# Fitting a nanobody to a DUF7053 domain-containing protein

The starting design is a nanobody that lays its CDR3 loop across strands, helices and loops of its target, a DUF7053 domain-containing protein from Atheliaceae.

Target sequence, possibly one domain of the protein: MSFLYSTHAVQKRTLLPAGTTRETALAALHNHRLLIKLNPLVVSCDPISDSACGSTRCYDIEDRIYLLPGKLWPSAVRYTGDFTDEVDGVRVVTHAPMGFEGRAKWSVEEVEGALAIVEDATLRCPVFLMPFIKATSKSSHDKMHASLTEKIEKQEVHD

Starting nanobody: QVQLVESGGGLVQAGDSLRLSCAASGLTLGSSVNGWFRQAPGREREFVASISTSGTTIYGTDSVKGRFAISRDNAKNTMYLQMNSLKPEDTAVYYCAAIFFGSPFVAKEYWGQGTQVTVSS

Predicted complex (target, then binder):
């Protein structure tokens, strides 16, 4: 299936609570399962055998979705995430049905004596789906940043 | 079971109109992005029109926009493609689709089996 594609970009910075260490923030960003499960619909994530060069680790991810109102008639969609750790964070490449491709860099930055989580992300998707993507993007990223910040604050950054 | 069933195709003359229907069961069209696609022999399947959950419409090309109109009847769980001023180049198998989203932006598409539209000169 071939579609016309377009790209939606997000840049978001979120300050971390006072007293947060760089080590704790980086531990969160290097915990791939933690990042994957920031999406509450994920029901599994399993490592795929090493096949890429370098430090990339690949995961097979499954979401539960609902086809009828009221969380009725559950169904599933599978996709992949490729995680490459870096000194200051992580790069993620996501591939999903219909040719969706997400690329993100998450990093820890210091700003005026405080730490922040910075996300630079793009999502390539079919053009006809872009209005939906744009309408939900801010809320989805805000929730993701809030969940991640909560994990870091509670130091729930290791499996 | 999820099922999307297209109907309303056929053989018509250039300049005629047709209305295609896509009836859904096992899923709610109004909770998804719905679309019409078409595939002519020897060509890739191409986007024709879509309607969002909120009713926003998008058309694939300028030649389709203005001649075709997509709509949805949520009470009947059915969507439609009104095709006016048909041309031989509109000859194709027409497919309907329903697209559901997860979070993050992960989508799952469900397809009908298609209905043939043939426009003779």
């Amino acid at each position: 299936m071939s579609f016309l594609y377009s790209t939606h970009a997000v840049q978001k910075r979120t300050l971390l609570p006072a007293g947060t260490t760089r080590e704790t923030a980086l531990a969160a960003l290097h915990n791939h399962r933690l990042l994957i499960k920031l999406n509450p619909l994920v029901v599994s994530c399993d490592p795929i055998s090493d096949s890429a060069c370098g430090s990339t680790r690949c995961y097979d991810i499954e979401d539960r979705i609902y086809l009828l109102p009221g969380k009725l008639w559950p169904s599933a969609v599978r996709y992949t995430g490729d995680f490459t750790d870096e000194v200051d964070g992580v790069r993620v490449v996501t591939h999903a049905p219909m040719g969706f491709e997400g690329r993100a860099k998450w990093s820890v930055e210091e700003v005026e004596g405080a730490l922040a989580i910075v996300e630079d992300a793009t999502l390539r998707c079919p053009v006809f789906l872009m209005p939906f993507i744009k309408a939900t993007s801010k809320s989805s990223h805000d929730k993701m940043h809030a969940s991640l910040t909560e994990k870091i604050e509670k130091q729930e950054v290791h499996d | 079971q999820v099922q999307l069933v297209e109907s309303g195709g056929g053989l018509v003359q250039a300049g005629d109109s047709l209305r295609l229907s896509c009836a859904a069961s096992g899923l709610t069209l109004g909770s998804s992005v719905n679309g019409w696609f078409r595939q002519a022999p020897g060509r890739e399947r191409e986007f024709v029109a879509s309607i969002s959950t909120s009713g926003t419409t998008i058309y694939g090309t300028d030649s389709v926009k203005g001649r075709f109109a997509i709509s949805r009847d949520n009470a009947k769980n059915t969507m439609y493609l009104q095709m006016n001023s048909l041309k031989p180049e509109d000859t194709a198998v027409y497919y309907c689709a329903a697209i559901f989203f997860g979070s993050p932006f992960v989508a799952k598409e469900y397809w009908g089996q298609g209905t043939q539209v043939t426009v003779s000169s």

The binder's Val33, Phe37, Phe47 and Ile99 gather around target Phe128, while Phe100 and Tyr110 rest against target Leu67. Numbering is sequential along each chain, and target residues are always marked as such. All structures and binding effects here are computed, so experiments could tell a different story. Each variant is built on, and compared with, the best design so far, called the baseline.

## The middle of CDR3

Gly102 lightly brushes target Leu41, Asp63 and Ile65. What does p.Gly102Trp do?

Prediction: The effect is strongly negative, and the binder has no reliable placement. The site may lack room for an indole ring, or the loop may need glycine's flexibility.

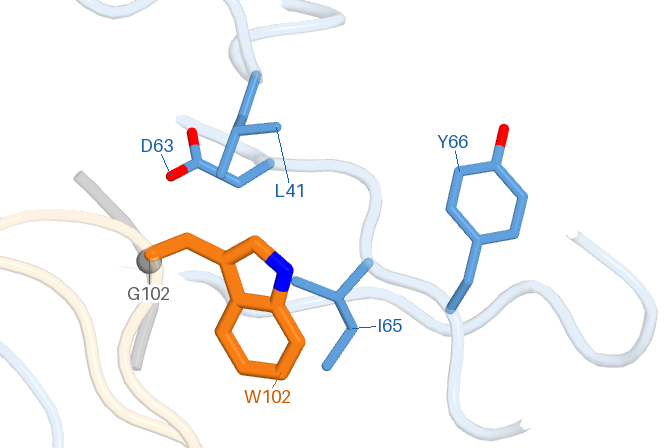
The p.Gly102Trp swap, old side chain in gray and new in orange, with target Leu41, Asp63, Ile65 and Tyr66 in blue. The close-ups each come from a single predicted structure, whose polar contacts are dashed; only those that persist from model to model count as bonds in the text.

Pro104 meets target Asn39, and Val106 sits against target Val77, Tyr79 and Ala96. How does p.Pro104Asn with p.Val106Glu fare?

Prediction: This pair has a large negative effect, leaving no dependable binding arrangement. A carboxylate on that nonpolar patch is a plausible cause, though losing proline's rigidity could also matter.

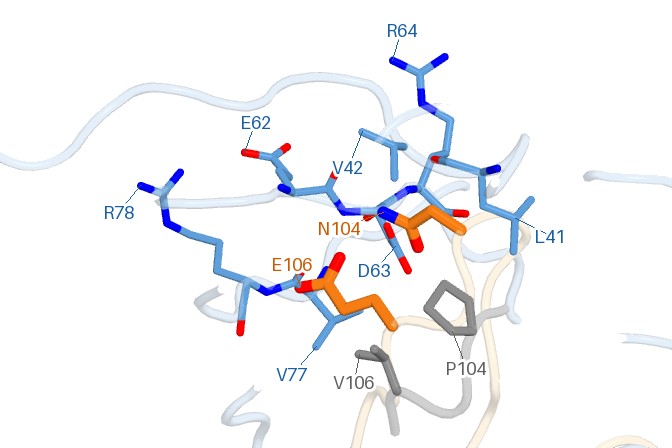
The p.Pro104Asn and p.Val106Glu variant overlaid on the baseline pose, near target Leu41, Asp63 and Val77.

Ser103 only grazes target Asn39, Leu41 and Asp63. What follows from p.Ser103Trp?

Prediction: The effect is negative. Tryptophan contacts target Asn39, Pro40, Leu41, Ser140 and Met144, with a backbone hydrogen bond to target Asn39 and another hydrogen bond to target Ser140. These gains do not explain the result; perhaps a small polar residue suits the site better.

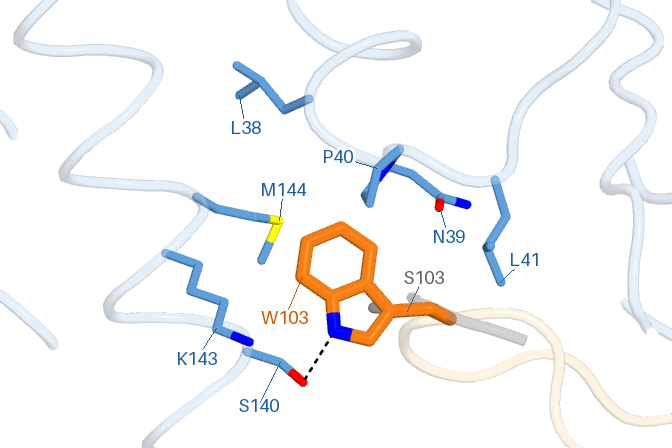
The p.Ser103Trp swap among target Asn39, Pro40, Leu41, Ser140 and Met144.

Glu109 lies against target Met98, while Gly102 skims target Leu41, Asp63 and Ile65. What happens with p.Gly102Leu plus p.Glu109Trp?

Prediction: A strongly negative effect results, with no trustworthy pose. Both variants that replace Gly102 behave alike, suggesting a need for glycine, although Trp109 may contribute here.

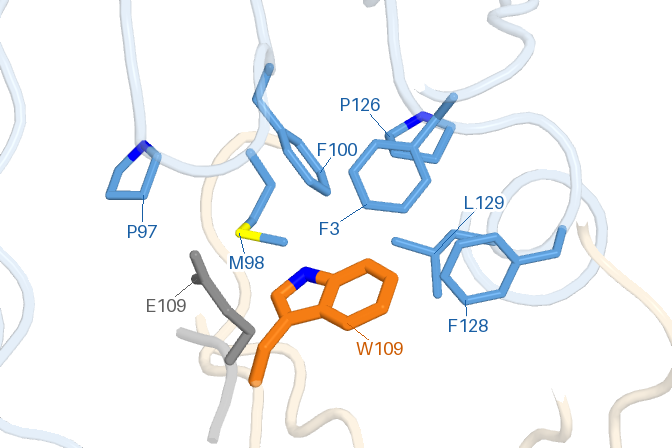
The p.Glu109Trp swap beside target Pro97, Met98 and Phe128.

Phe105 contacts target Leu123, Ile133, Ser137 and His141, and Val106 covers target Val77, Tyr79 and Ala96. What is the effect of p.Phe105Arg with p.Val106Arg?

Prediction: It is negative by a wide margin, and the binder's position becomes uncertain. Two long, charged side chains are probably hard to bury on this largely nonpolar surface.

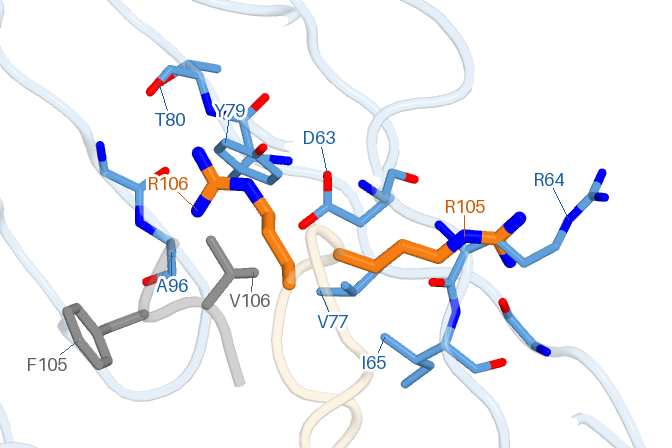
The p.Phe105Arg and p.Val106Arg variant overlaid on the baseline pose, near target Asp63, Val77, Tyr79 and Ala96.

## CDR2 and the other binding loops

Ser50 in CDR2 touches target Phe128. How does p.Ser50Glu change things?

Prediction: The swap has a strongly negative effect. The binder adopts a different pose, where Glu50 hydrogen-bonds to target Trp73 and Ser75. A charge may be poorly tolerated in the hydrophobic cluster around target Phe128.

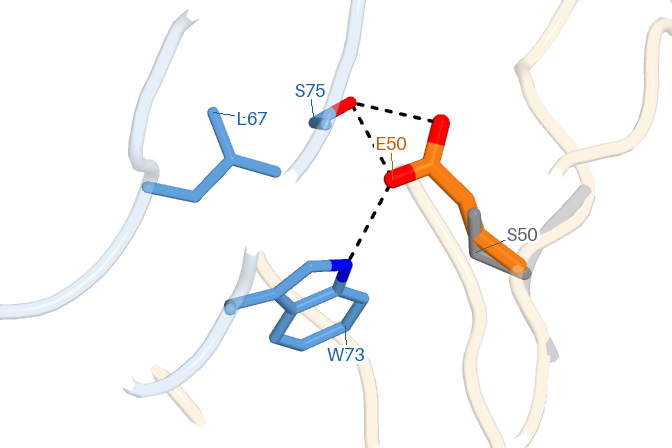
The p.Ser50Glu swap with target Leu67, Trp73 and Ser75, the baseline binder overlaid on the variant's pose.

Ser103 makes only faint contact with target Asn39, Leu41 and Asp63. What comes of p.Ser103Ala?

Prediction: The effect comes out negative, although alanine keeps the same faint contacts. Since both alanine and tryptophan trail serine, the hydroxyl may matter more than size alone.

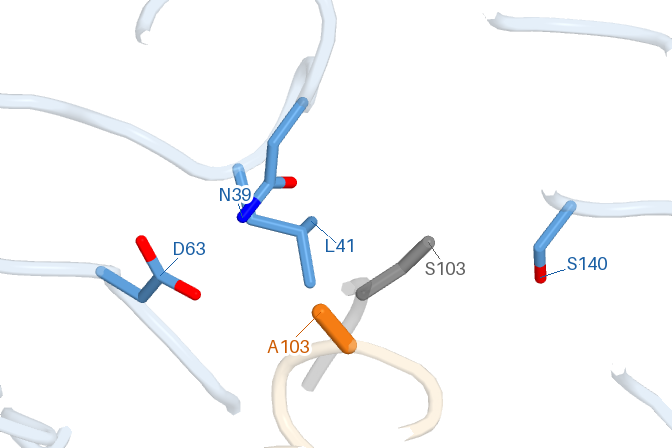
The p.Ser103Ala swap near target Asn39, Leu41 and Asp63.

Thr28 in CDR1 shares a backbone-to-backbone hydrogen bond with target Leu67, and Val106 rests on target Val77, Tyr79 and Ala96. What do p.Thr28Pro and p.Val106His do together?

Prediction: Their effect is large and negative, and no convincing complex emerges. Proline lacks an amide hydrogen, which the backbone bond may need, while histidine is bulkier and more polar than valine. Either could be responsible.

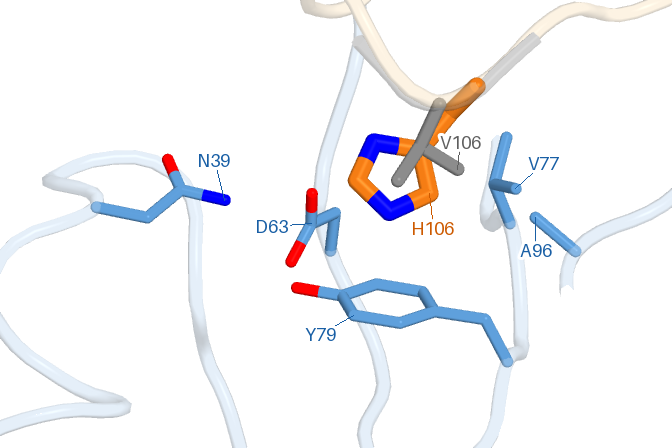
The p.Val106His swap facing target Val77, Tyr79 and Ala96.

Ile58 in CDR2 leans on target Phe128 and Pro131. How does p.Ile58Asn fare?

Prediction: The effect is positive, and Asn58 joins the baseline. It scarcely reaches target Phe128, so the contacts do not explain the gain. A polar side chain may be more comfortable at the rim of the interface.

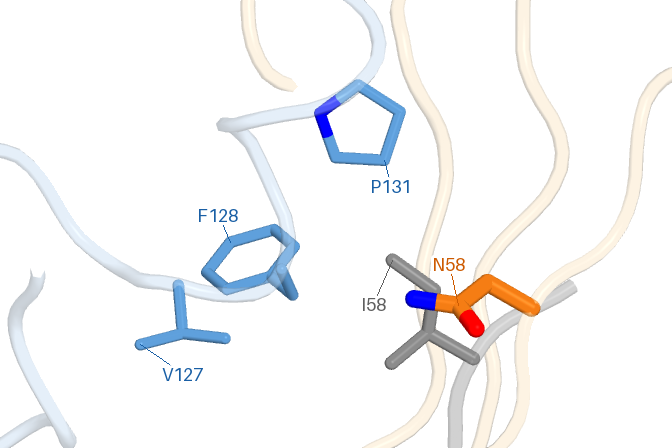
The p.Ile58Asn swap beside target Val127, Phe128 and Pro131.

## CDR3 beside the target helices

In this baseline, Pro104 touches target Ser140, and Phe105 meets target Leu123, Ile133 and His141. What follows from p.Pro104Val with p.Phe105Asp?

Prediction: Together they have a positive effect, and both are carried forward. Val104 makes a backbone hydrogen bond to target Asn39 and fits against target Ser140, His141 and Met144, along one helix face. Asp105 retains only target Leu123. Replacing proline may free the backbone to bond, but neither swap is tested alone.

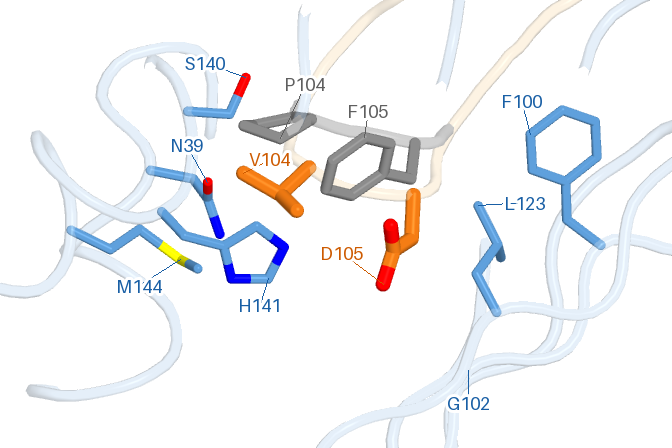
The p.Pro104Val and p.Phe105Asp swaps with target Asn39, Leu123, Ser140, His141 and Met144.

## CDR1 and the flanks of CDR3

Leu27 in CDR1 lies against target Leu67. What does p.Leu27Tyr do?

Prediction: Its effect is strongly negative. Tyrosine merely brushes target Leu67 and Leu68. Thr28 loses its backbone bond to target Leu67, and both the Ser103 packing and the Val104 bond at target Asn39 disappear. The larger ring may nudge the binder enough to disturb distant contacts.

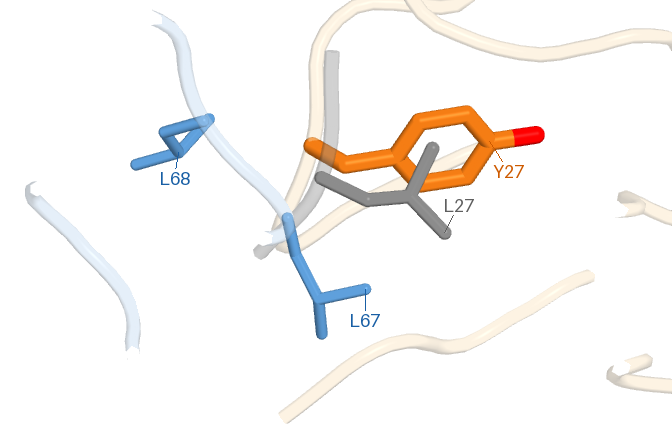
The p.Leu27Tyr swap next to target Leu67 and Leu68.

Ala107 rests on target Phe100. What is the effect of p.Ala107Val?

Prediction: It is roughly neutral, so Ala107 stays. Valine adds target Met98, and Ser52 reaches target Phe132. However, Val33 and Phe101 lose target Leu129, and Val106 loses target Val77. The gains and losses may cancel.

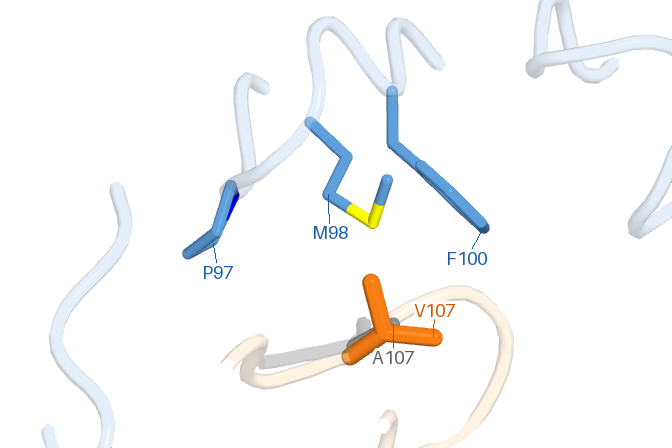
The p.Ala107Val swap near target Pro97, Met98 and Phe100.

The binder's Leu27 and Phe100 both contact target Leu67. How does p.Leu27Met with p.Phe100Val compare?

Prediction: The net effect is about neutral, and neither swap is kept. Met27 only skims target Leu67 and Leu68, while Val100 engages target Ile65 and Leu67. This aliphatic patch apparently does not require an aromatic partner at binder position 100.

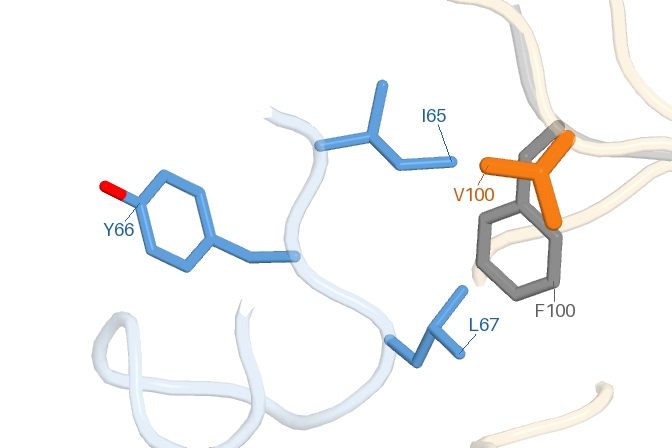
The p.Phe100Val swap against target Ile65, Tyr66 and Leu67.

Asn58 now has no persistent target contact, and the binder's Phe100 touches target Leu67. What happens with p.Asn58Leu plus p.Phe100Trp?

Prediction: A large negative effect follows, and the binder cannot be placed reliably. Tryptophan may crowd the target loop, while leucine restores nonpolar character where asparagine outperforms isoleucine. Their shares cannot be separated.

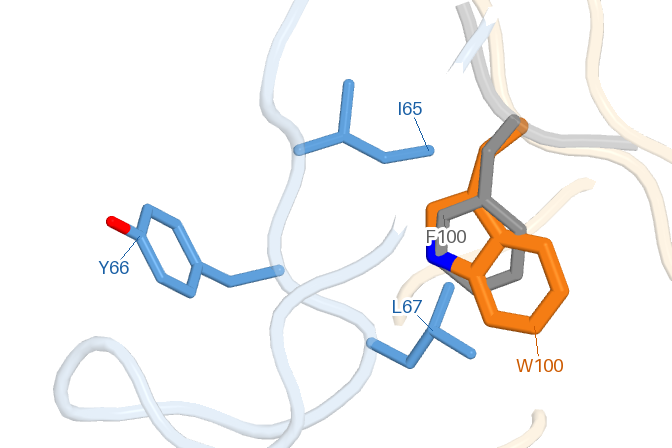
The p.Phe100Trp swap with target Ile65, Tyr66 and Leu67.

Lys108 lies on target Val77, while Tyr110 contacts target Leu67 and hydrogen-bonds to target Ser75. What comes of p.Lys108Glu with p.Tyr110Gly?

Prediction: The combined effect is strongly negative, with no credible pose. Glycine removes both the ring and its hydroxyl, and glutamate reverses a charge while shortening the side chain. Either change could undermine this flank.

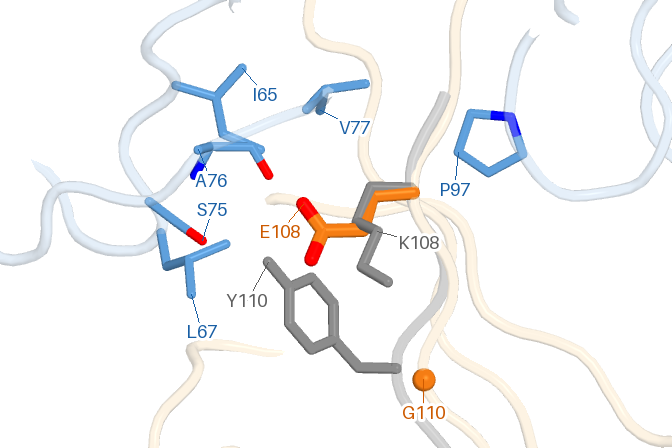
The p.Lys108Glu and p.Tyr110Gly swaps near target Leu67, Ser75 and Val77.

Thr28 bonds to the backbone of target Leu67 and, in this baseline, touches target Pro69. How does p.Thr28Arg fare?

Prediction: The effect is essentially neutral, and threonine remains. Arginine preserves both interactions and adds contact with target Leu68. The backbone bond probably matters more here than the side chain.

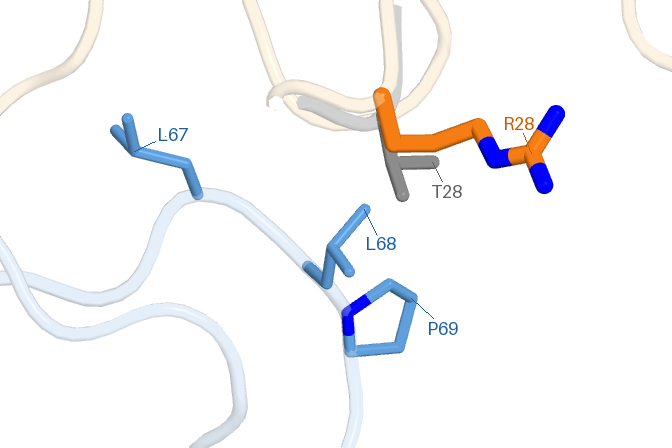
The p.Thr28Arg swap alongside target Leu67, Leu68 and Pro69.

## CDR3 from target Leu129 to target Asn39

Phe101 sits against target Leu129 and Phe132. Ser103 now contacts target Asn39 and hydrogen-bonds to target Asp63 and Tyr79, with a backbone bond to that aspartate as well. What do p.Phe101Leu and p.Ser103Ile do?

Prediction: They have a strongly negative effect. Leu101 keeps both partners and adds target Ile133, but Ile103 trades its hydrogen bonds for contact with target Pro40 and Leu41. Val104 loses its bond to target Asn39, and Val106 loses target Ala96, despite some new packing elsewhere. Loss of serine's polar network is the likeliest cause and fits the other swaps at 103, though Leu101 may contribute.

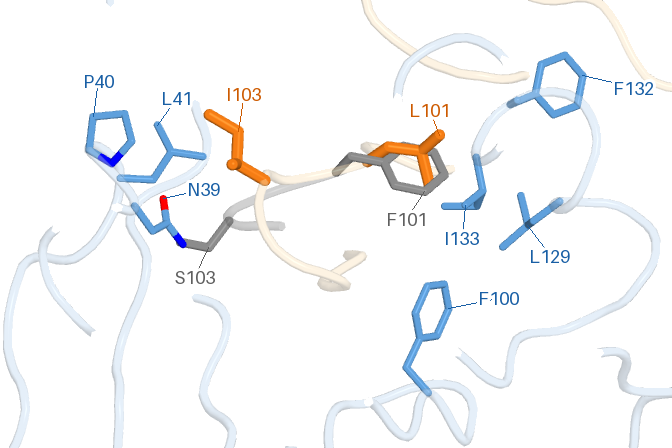
The p.Phe101Leu and p.Ser103Ile swaps with target Asn39, Pro40, Leu41, Leu129 and Phe132.

Ile99 touches target Met98, Phe128 and Leu129. Val104 bonds through its backbone to target Asn39 and meets target Ser140, His141 and Met144. What follows from p.Ile99Val with p.Val104Ile?

Prediction: The effect is positive, and both swaps enter the baseline. Each position keeps its partners, and Val33 regains contact with target Phe128. Trimming one branched side chain and extending another may refine the fit, but neither can be credited alone.

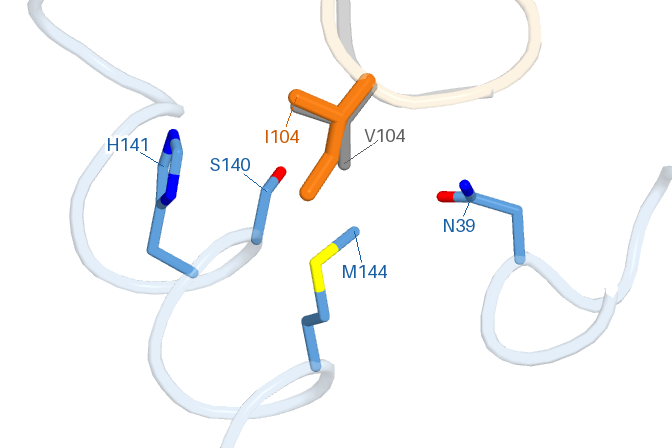
The p.Val104Ile swap beside target Asn39, Ser140, His141 and Met144.

## The whole interface

The best design carries p.Ile58Asn, p.Ile99Val, p.Pro104Ile and p.Phe105Asp. Relative to the start, their predicted effect is strongly positive, and the interface is modelled with confidence.

Final nanobody: QVQLVESGGGLVQAGDSLRLSCAASGLTLGSSVNGWFRQAPGREREFVASISTSGTTNYGTDSVKGRFAISRDNAKNTMYLQMNSLKPEDTAVYYCAAVFFGSIDVAKEYWGQGTQVTVSS

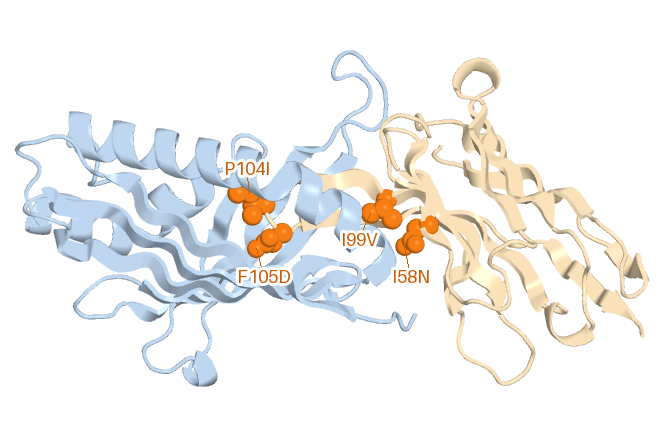
The final complex, target in pale blue and binder in pale orange, with side chains that differ from the start as orange spheres.

The predictions favor well-sized nonpolar side chains on the target's hydrophobic patches. The binder's Val33, Phe37, Phe47, Val99 and Phe101 cover the region around target Phe128 and Leu129. Val106 lies on target Val77, Tyr79 and Ala96, while Leu27, Phe100 and Tyr110 surround target Leu67.

They also favor specific hydrogen bonds: the backbone at 28 to target Leu67, serine at 103 to target Asp63 and Tyr79, and the backbone at 104 to target Asn39. A branched aliphatic residue at 104, accompanied by aspartate at 105, suits the neighboring helix, and asparagine is preferred at 58. Positions 28, 100 and 107 allow some variation.

The predictions argue against replacing Ser103, placing glutamate at 50 or tyrosine at 27, and adding bulk at Gly102. With less certainty, because the swaps come in pairs, they also discourage charged or bulky polar residues at 106, tryptophan at 100, and giving up Lys108 and Tyr110. Throughout, they favor preserving fit and hydrogen bonds over simply adding contacts.